Engineer: Which surface does this 75-residue minibinder cover on its target, an ABC transporter substrate-binding protein from a Euryarchaeota archaeon?

Target: MHIEWTFLKMSHSDPLVMAFKGGSMDRASPSASLANVLDSRSIVSMVSLVSYMRNSKDLFLLQEPVISFAGQTLSTLLVSRNNDMQKNMEIAVSADTETTKWYMSNVLKSMGIEYILRSSEYIEAEDLLNEADYALVIGDEALKVFSTRIRILLDIGYEFLRIFQMFPLYAVSVTREDNYKILKDWIADSDKYKDECAEKLAARIDISTALARRYYGNVRYRPDRSAEKTLSFVRKSITV

Starting binder: MDYLKLNGEEFAEELLKKGATYDELYEIYEIAQINLGNEVEDPDSDDDALELFIDVVDYTDDKEMVVAIAQAVAD

Here is the predicted structure of the unmutated complex.
């Protein structure tokens, strides 16, 4: 069975899904979305940036859509219960965080901070912090942290912007077809759905509507000159 | 160039000299206001876009963030 598009399951993609007019579609985890396009189950997939870079010889990159954050991400957080930043940290991380881990590595290296990673099967901030004094928390679970007493030490994507003067790019659209073209400009309509998606997200994960609106307000689906700078930087810096 | 030392008019002049457009100055203002949790005004003209940019630079509580956004968008 062929699917035209696979989108990521993460909440940042909800406005894109609501706007989509390209045909049959599915939603998947980052690893499943990559597998879909590589196995020709999907014509196009949105994939994490690091997954694209590590599989790029088999894939053509579409100009858009992308997932980028213009400013604070609110959803890529280094956290701790009681500790301040320090020069040596053990950081618990979940699976499927490769792109955020890559950005974190660049941010912490720029700050002169050494760390080690502890892989975990958990995604919730409290569970990760049971395994190490520090945790990298992403997505909906990061948004939930704002309603807790857990300390937010860094917004990794925002710190990347501050240090490197580029908006972080988290996901790109890829295909195995050399000449694929988006026939209708449904991507331009995605912003219209952000307020509706914020209300639904706030209700679903029990956060303030104001926080959810800030989250979607910073998401960018169309590339700009910063996205090209970020792609170039990542391509030069990442080891395949 | 230390953009943190420039006021809004000086910063706008420098960005425009380097090839930024009035649409990009408005974009920086818009992104900054969203990050600050403020309402976003629509410009009626290039002069309005410039004024909105100058104001966000001059009156922000977080100039470091505004400068970083500006460098990402237009530098």

Analyst: It covers a hydrophobic patch formed by target Tyr158, Leu161, Met166 and Phe167, bordered by Arg162, Arg220, Arg225 and Lys229. The binder's fourth helix lies across the patch, and its second reaches the target loop from Ala70 to Gln72. All structures and binding changes here are computed, and none is confirmed by measurement.

Engineer: Does the candidate with Gln71 to Arg and Ala72 to Phe lose affinity?

Analyst: Yes, predicted affinity falls sharply. In the starting fourth helix, Gln71 rests against target Gln165, and Ala72 against target Met166 and Phe167. The candidate cannot be placed reliably. Phenylalanine may be too bulky, or target Lys229 may repel arginine.

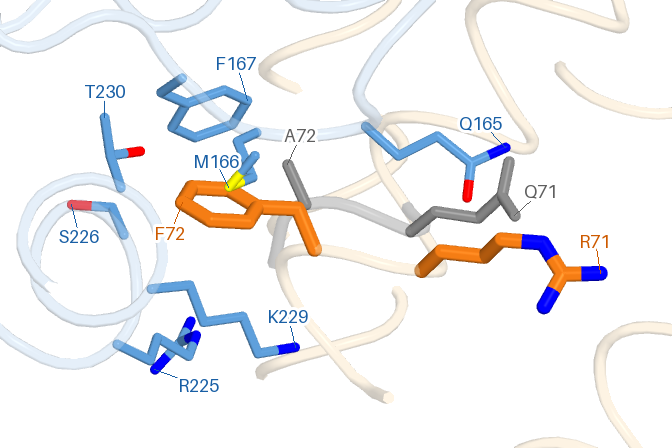
Gln71 to Arg and Ala72 to Phe near target Gln165, Phe167 and Lys229, with old side chains gray, new ones orange and target residues blue. Only one of the repeated predictions is pictured each time, with dashes for its possible hydrogen bonds; the text goes by what most predictions agree on, which may be fewer bonds.

Engineer: What happens to binding with Gln71 to Leu?

Analyst: It likely goes up, making this the working design. Leucine keeps the contact with target Gln165 and the backbone hydrogen bond to target Lys229, while binder Gly19 gains a backbone bond to target Arg225. Leucine's nonpolar surface and liking for helices may help.

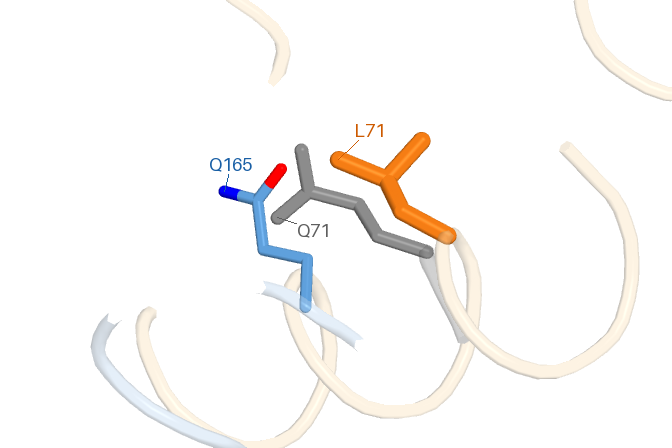
Gln71 to Leu beside target Gln165.

Engineer: Would you keep or drop Met65 to Tyr with Ala68 to Tyr?

Analyst: Drop it; predicted binding suffers badly. These fourth-helix residues originally meet target Tyr158 and Leu161, respectively. No dependable binding arrangement emerges afterwards, perhaps because two large rings crowd that face.

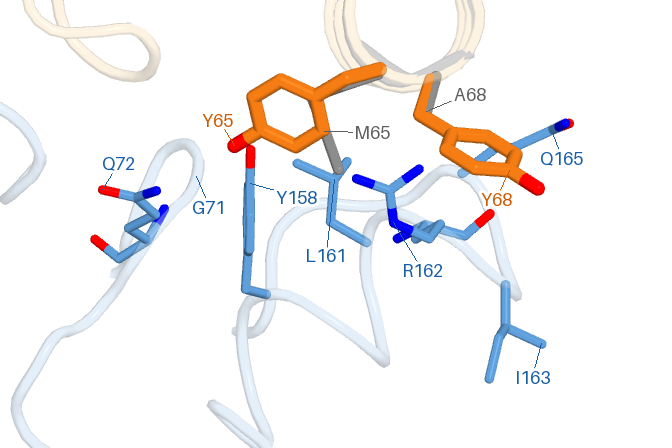
Met65 to Tyr and Ala68 to Tyr, overlaid on the earlier pose, near target Tyr158, Leu161 and Arg162.

Engineer: How would you characterise the impact of Asn7 to Thr on the bound state?

Analyst: The modelled bound state is essentially unaltered. Neither residue in this binder loop makes lasting contact with the target, and Asn7 stays.

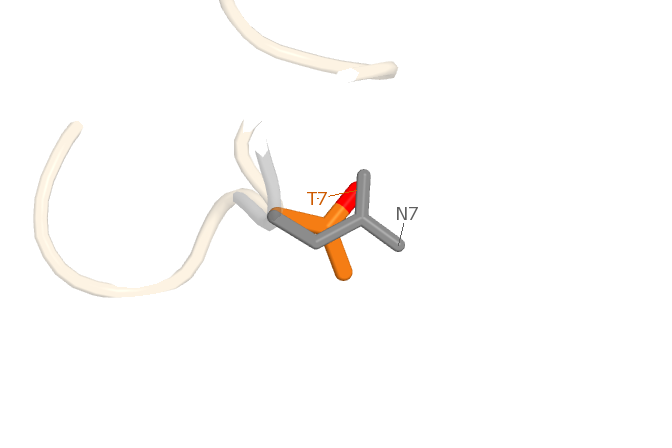
Asn7 to Thr, with no target residue near enough to draw.

Engineer: Does combining Ile69 to Val with Ala72 to Thr cost affinity?

Analyst: Yes, a large loss is predicted. Binder position 69 only grazes target Leu161 and Phe167 either way. Threonine adds a hydrogen bond to target Gln165's backbone, but three binder backbone bonds to target Arg225 and Lys229 disappear. Its branched side chain may displace the helix, though valine could share the blame.

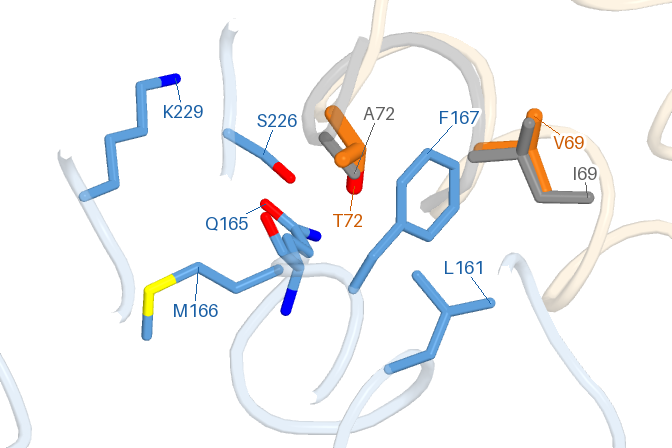
Ile69 to Val and Ala72 to Thr near target Leu161, Gln165 and Phe167.

Engineer: What happens with Ala68 to Met and Ala74 to His?

Analyst: Binding likely goes down steeply. Methionine extends beyond target Leu161 to Tyr158 and Arg162, but binder Asp62 loses its salt bridge to that arginine. Near the helix end, binder position 74 loses its backbone bond to target Arg225. The extra packing apparently cannot compensate.

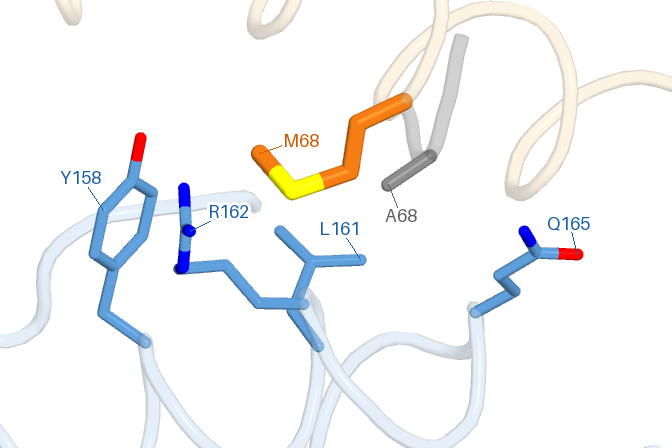
Ala68 to Met among target Tyr158, Leu161 and Arg162.

Engineer: Would you keep or drop Ile31 to Trp?

Analyst: Drop it; computed binding suffers. This second-helix isoleucine sits against target Ala70 and Phe167. Tryptophan trades Phe167 for target Asn218 and Arg220, and binder Glu27 loses its salt bridge to Arg220. The large ring seems to disturb its neighbours.

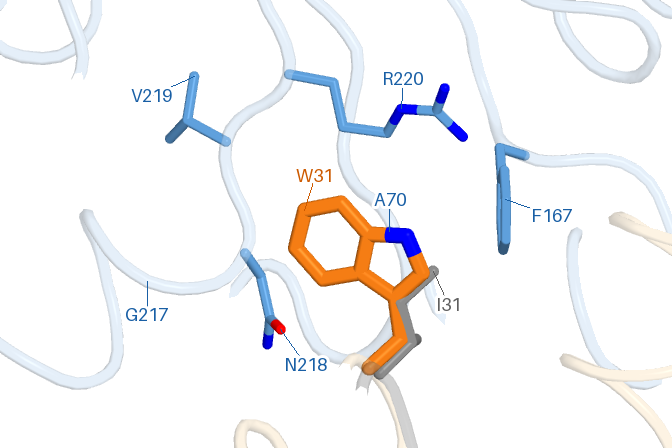
Ile31 to Trp near target Ala70, Phe167, Asn218 and Arg220.

Engineer: How do Lys18 to Gln and Asp75 to Gly affect the bound state?

Analyst: It is predicted to be stabilised, and both replacements enter the working design. Position 18, in the first helix, has no persistent target contact before or after. Terminal Asp75 only brushes target Lys229, and glycine brushes that residue and target Arg225. Binder Gly19 loses its hydrogen bond, so the contacts don't explain the gain.

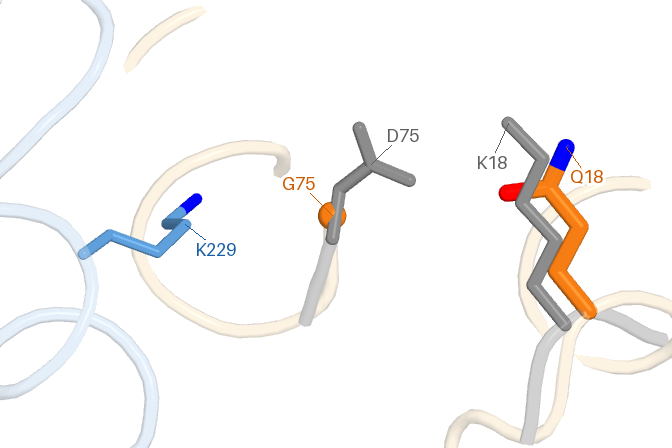
Asp75 to Gly and Lys18 to Gln, with target Lys229.

Engineer: Does the candidate with Glu64 to Gln and Ala68 to Ser lose affinity?

Analyst: No, predicted affinity is about preserved, and the working design stands. In the fourth helix, glutamine still touches target Arg162 but gives up the salt bridge. Serine loses contact with target Leu161 but hydrogen-bonds to Arg162's backbone. These changes may offset each other.

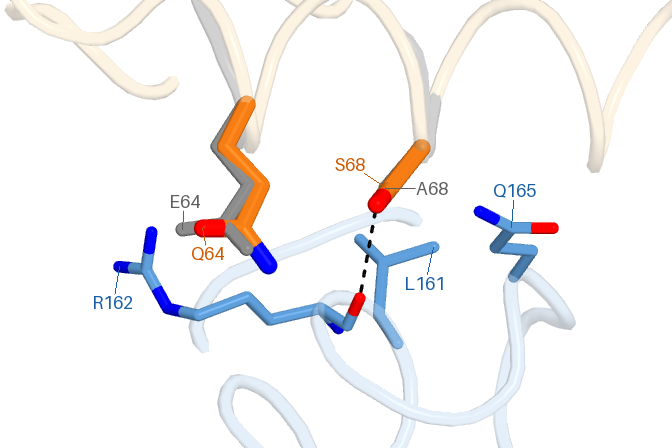
Glu64 to Gln and Ala68 to Ser near target Leu161, Arg162 and Gln165.

Engineer: What happens to binding with Asn35 to Gly and Val73 to Ala?

Analyst: It likely drops a long way. From the second helix, Asn35 hydrogen-bonds to target Asn218 and the backbones of target Ala70 and Gln72. Glycine manages only a backbone bond to Asn218. Binder position 73 still meets target Phe167, so the missing amide is the likelier cause.

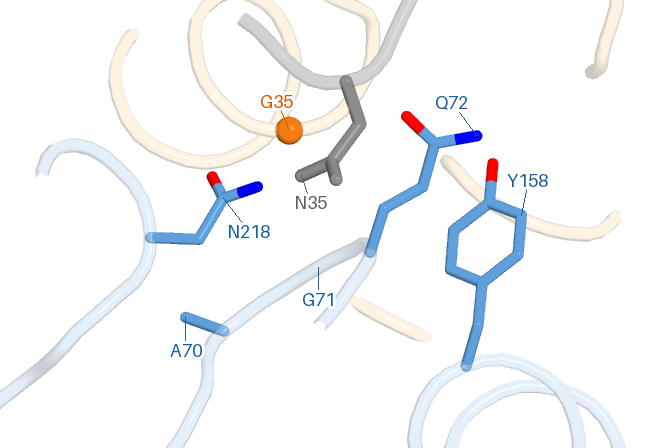
Asn35 to Gly near target Ala70, Gln72 and Asn218.

Engineer: Keep or drop Met65 to His?

Analyst: Drop it; binding is expected to suffer. Methionine spans target Tyr158, Leu161 and Arg162, whereas histidine retains only Tyr158. Despite new hydrogen bonds elsewhere, a rigid polar ring seems a poor substitute for a flexible hydrophobic chain.

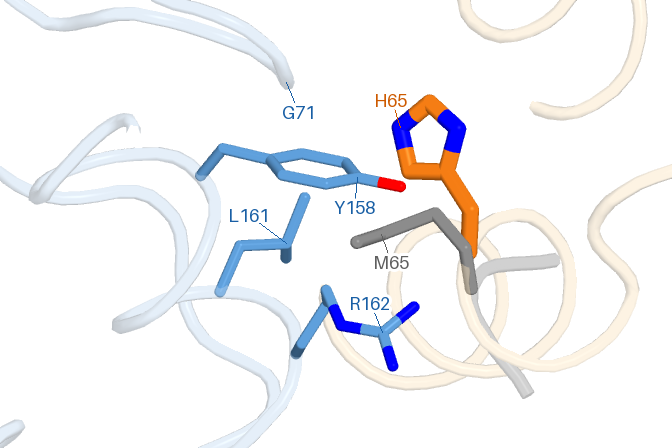
Met65 to His beside target Tyr158, Leu161 and Arg162.

Engineer: How would you characterise the impact of Gly75 to Asp?

Analyst: The modelled bound state is destabilised, although aspartate forms a salt bridge with target Lys229, which glycine scarcely reaches. Gly75 stays. With binder Gln18 held constant, this reversal suggests that glycine contributes to the earlier gain, perhaps by letting the terminus settle more freely.

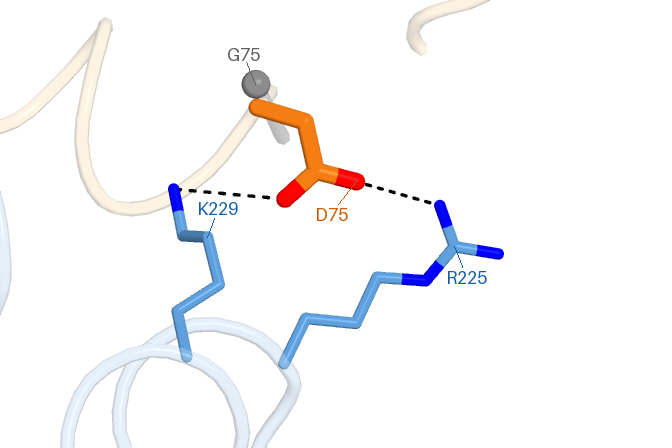
Gly75 to Asp near target Arg225 and Lys229.

Engineer: Is affinity lost with Phe11 to Leu and Leu36 to Phe?

Analyst: No, predicted affinity rises, and the working design takes both. First-helix position 11 has no regular target contact either way. In the second helix, Phe36 lightly touches target Tyr158, which leucine does not engage. Binder Gly75 also gains a backbone bond to target Lys229. Neither replacement can be credited alone.

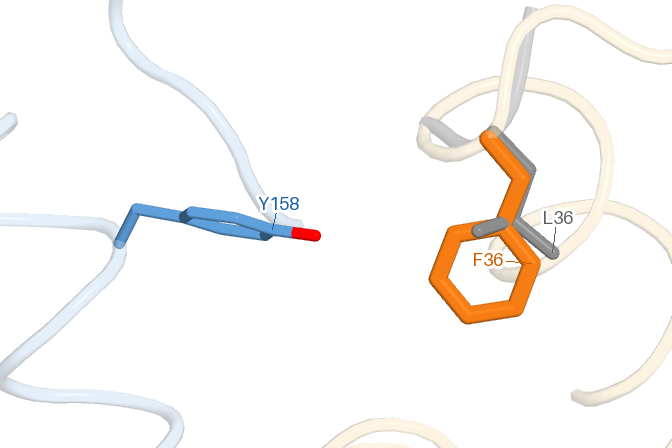
Leu36 to Phe beside target Tyr158.

Engineer: What happens with Asn35 to Tyr and Asp62 to Glu?

Analyst: Binding likely falls sharply. Tyrosine lies against target Gln72 and Tyr158 but makes none of asparagine's hydrogen bonds. At binder loop position 62, glutamate loses the salt bridge to target Arg162 despite keeping the charge, suggesting that length matters.

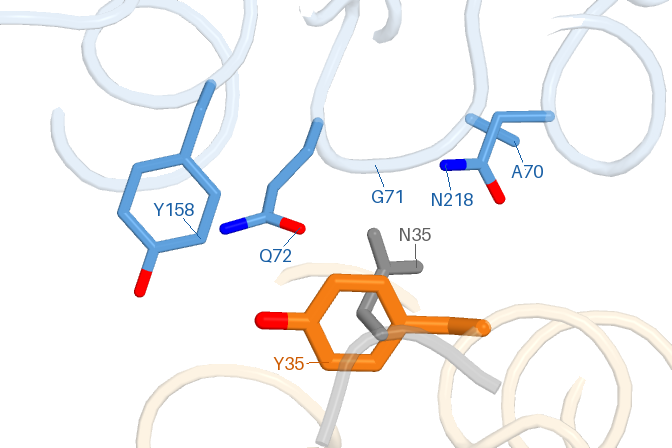
Asn35 to Tyr near target Ala70, Gln72, Tyr158 and Asn218.

Engineer: Would you keep or drop Leu71 to Glu with Val73 to Glu?

Analyst: Drop it; predicted binding suffers. The glutamates retain contact with target Gln165 and Phe167, and Glu73 adds a salt bridge to target Arg220. However, position 71 loses its backbone bond to target Lys229, and binder Ile31 leaves Phe167. Partly burying charge beside that ring may be costly.

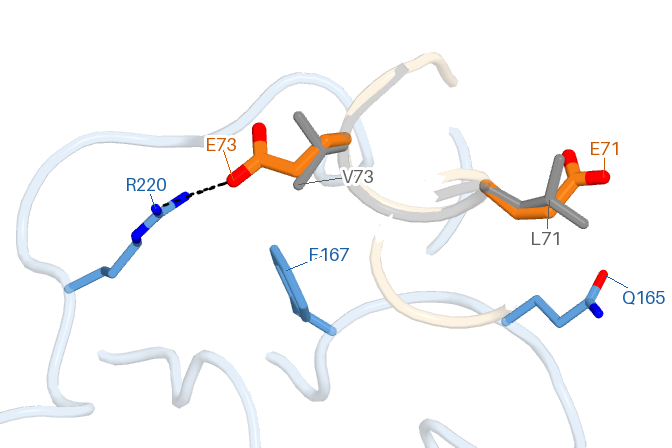
Leu71 to Glu and Val73 to Glu near target Gln165, Phe167 and Arg220.

Engineer: How do Asp62 to Tyr and Ile69 to Ser affect the bound state?

Analyst: It is strongly destabilised in the prediction, and the binder shifts. Tyrosine exchanges the salt bridge with target Arg162 for contact with target Tyr158. Serine skims target Phe146 instead of Leu161 and Phe167, and binder Glu27 parts from target Arg220. Either replacement could unseat the binder.

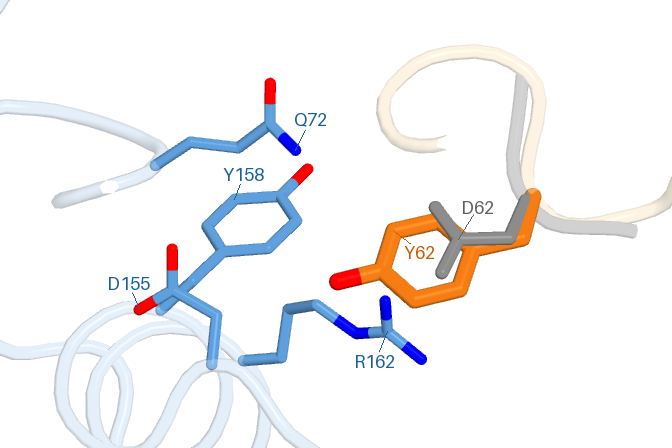
Asp62 to Tyr near target Tyr158 and Arg162, with the old binder overlaid on the new pose.

Engineer: Does the Ala68 to Gly candidate lose affinity?

Analyst: Yes, the computed loss is large. Alanine nestles against target Leu161, Arg162 and Gln165, where glycine makes only faint contact. Binder Glu64 and Gly75 lose contacts too. Removing the methyl group probably leaves a gap and loosens the helix.

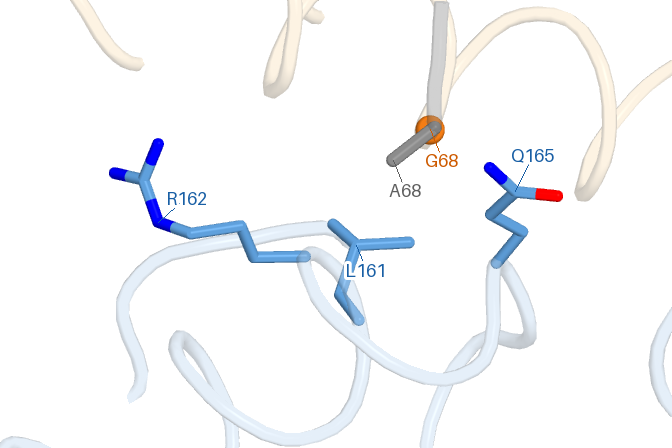
Ala68 to Gly beside target Leu161, Arg162 and Gln165.

Engineer: Which design comes out best overall?

Analyst: The one carrying Phe11 to Leu, Lys18 to Gln, Leu36 to Phe, Gln71 to Leu and Asp75 to Gly. It is predicted to bind far better than the start, with a confidently modelled interface.

Final binder: MDYLKLNGEELAEELLKQGATYDELYEIYEIAQINFGNEVEDPDSDDDALELFIDVVDYTDDKEMVVAIALAVAG

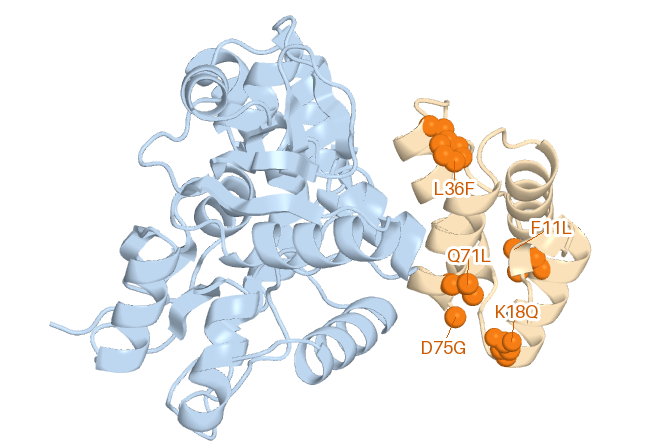
The final complex, with the target pale blue, the binder pale orange and side chains that differ from the start as orange spheres.

Engineer: What does this target want from a binder?

Analyst: The predictions favour a closely fitting fourth helix: flexible, hydrophobic Met65 over target Tyr158 and Leu161, a small side chain at 68, leucine at 71, and compact Ala72 and Val73 against target Phe167, with glycine ending the chain. In the second helix they favour aliphatic Ile31 and an Asn35 amide bonded to the target loop. Binder Glu24, Glu27 and Asp62 supply acidic partners for the target's bordering arginines.

They disfavour tryptophan at binder position 31, histidine at 65, glycine at 68 and aspartate at 75. Paired replacements also suggest avoiding bulk at 68 or 72, charge at 71 or 73, and the loss of Asn35 or Asp62. An added salt bridge or hydrogen bond does not by itself ensure better predicted binding.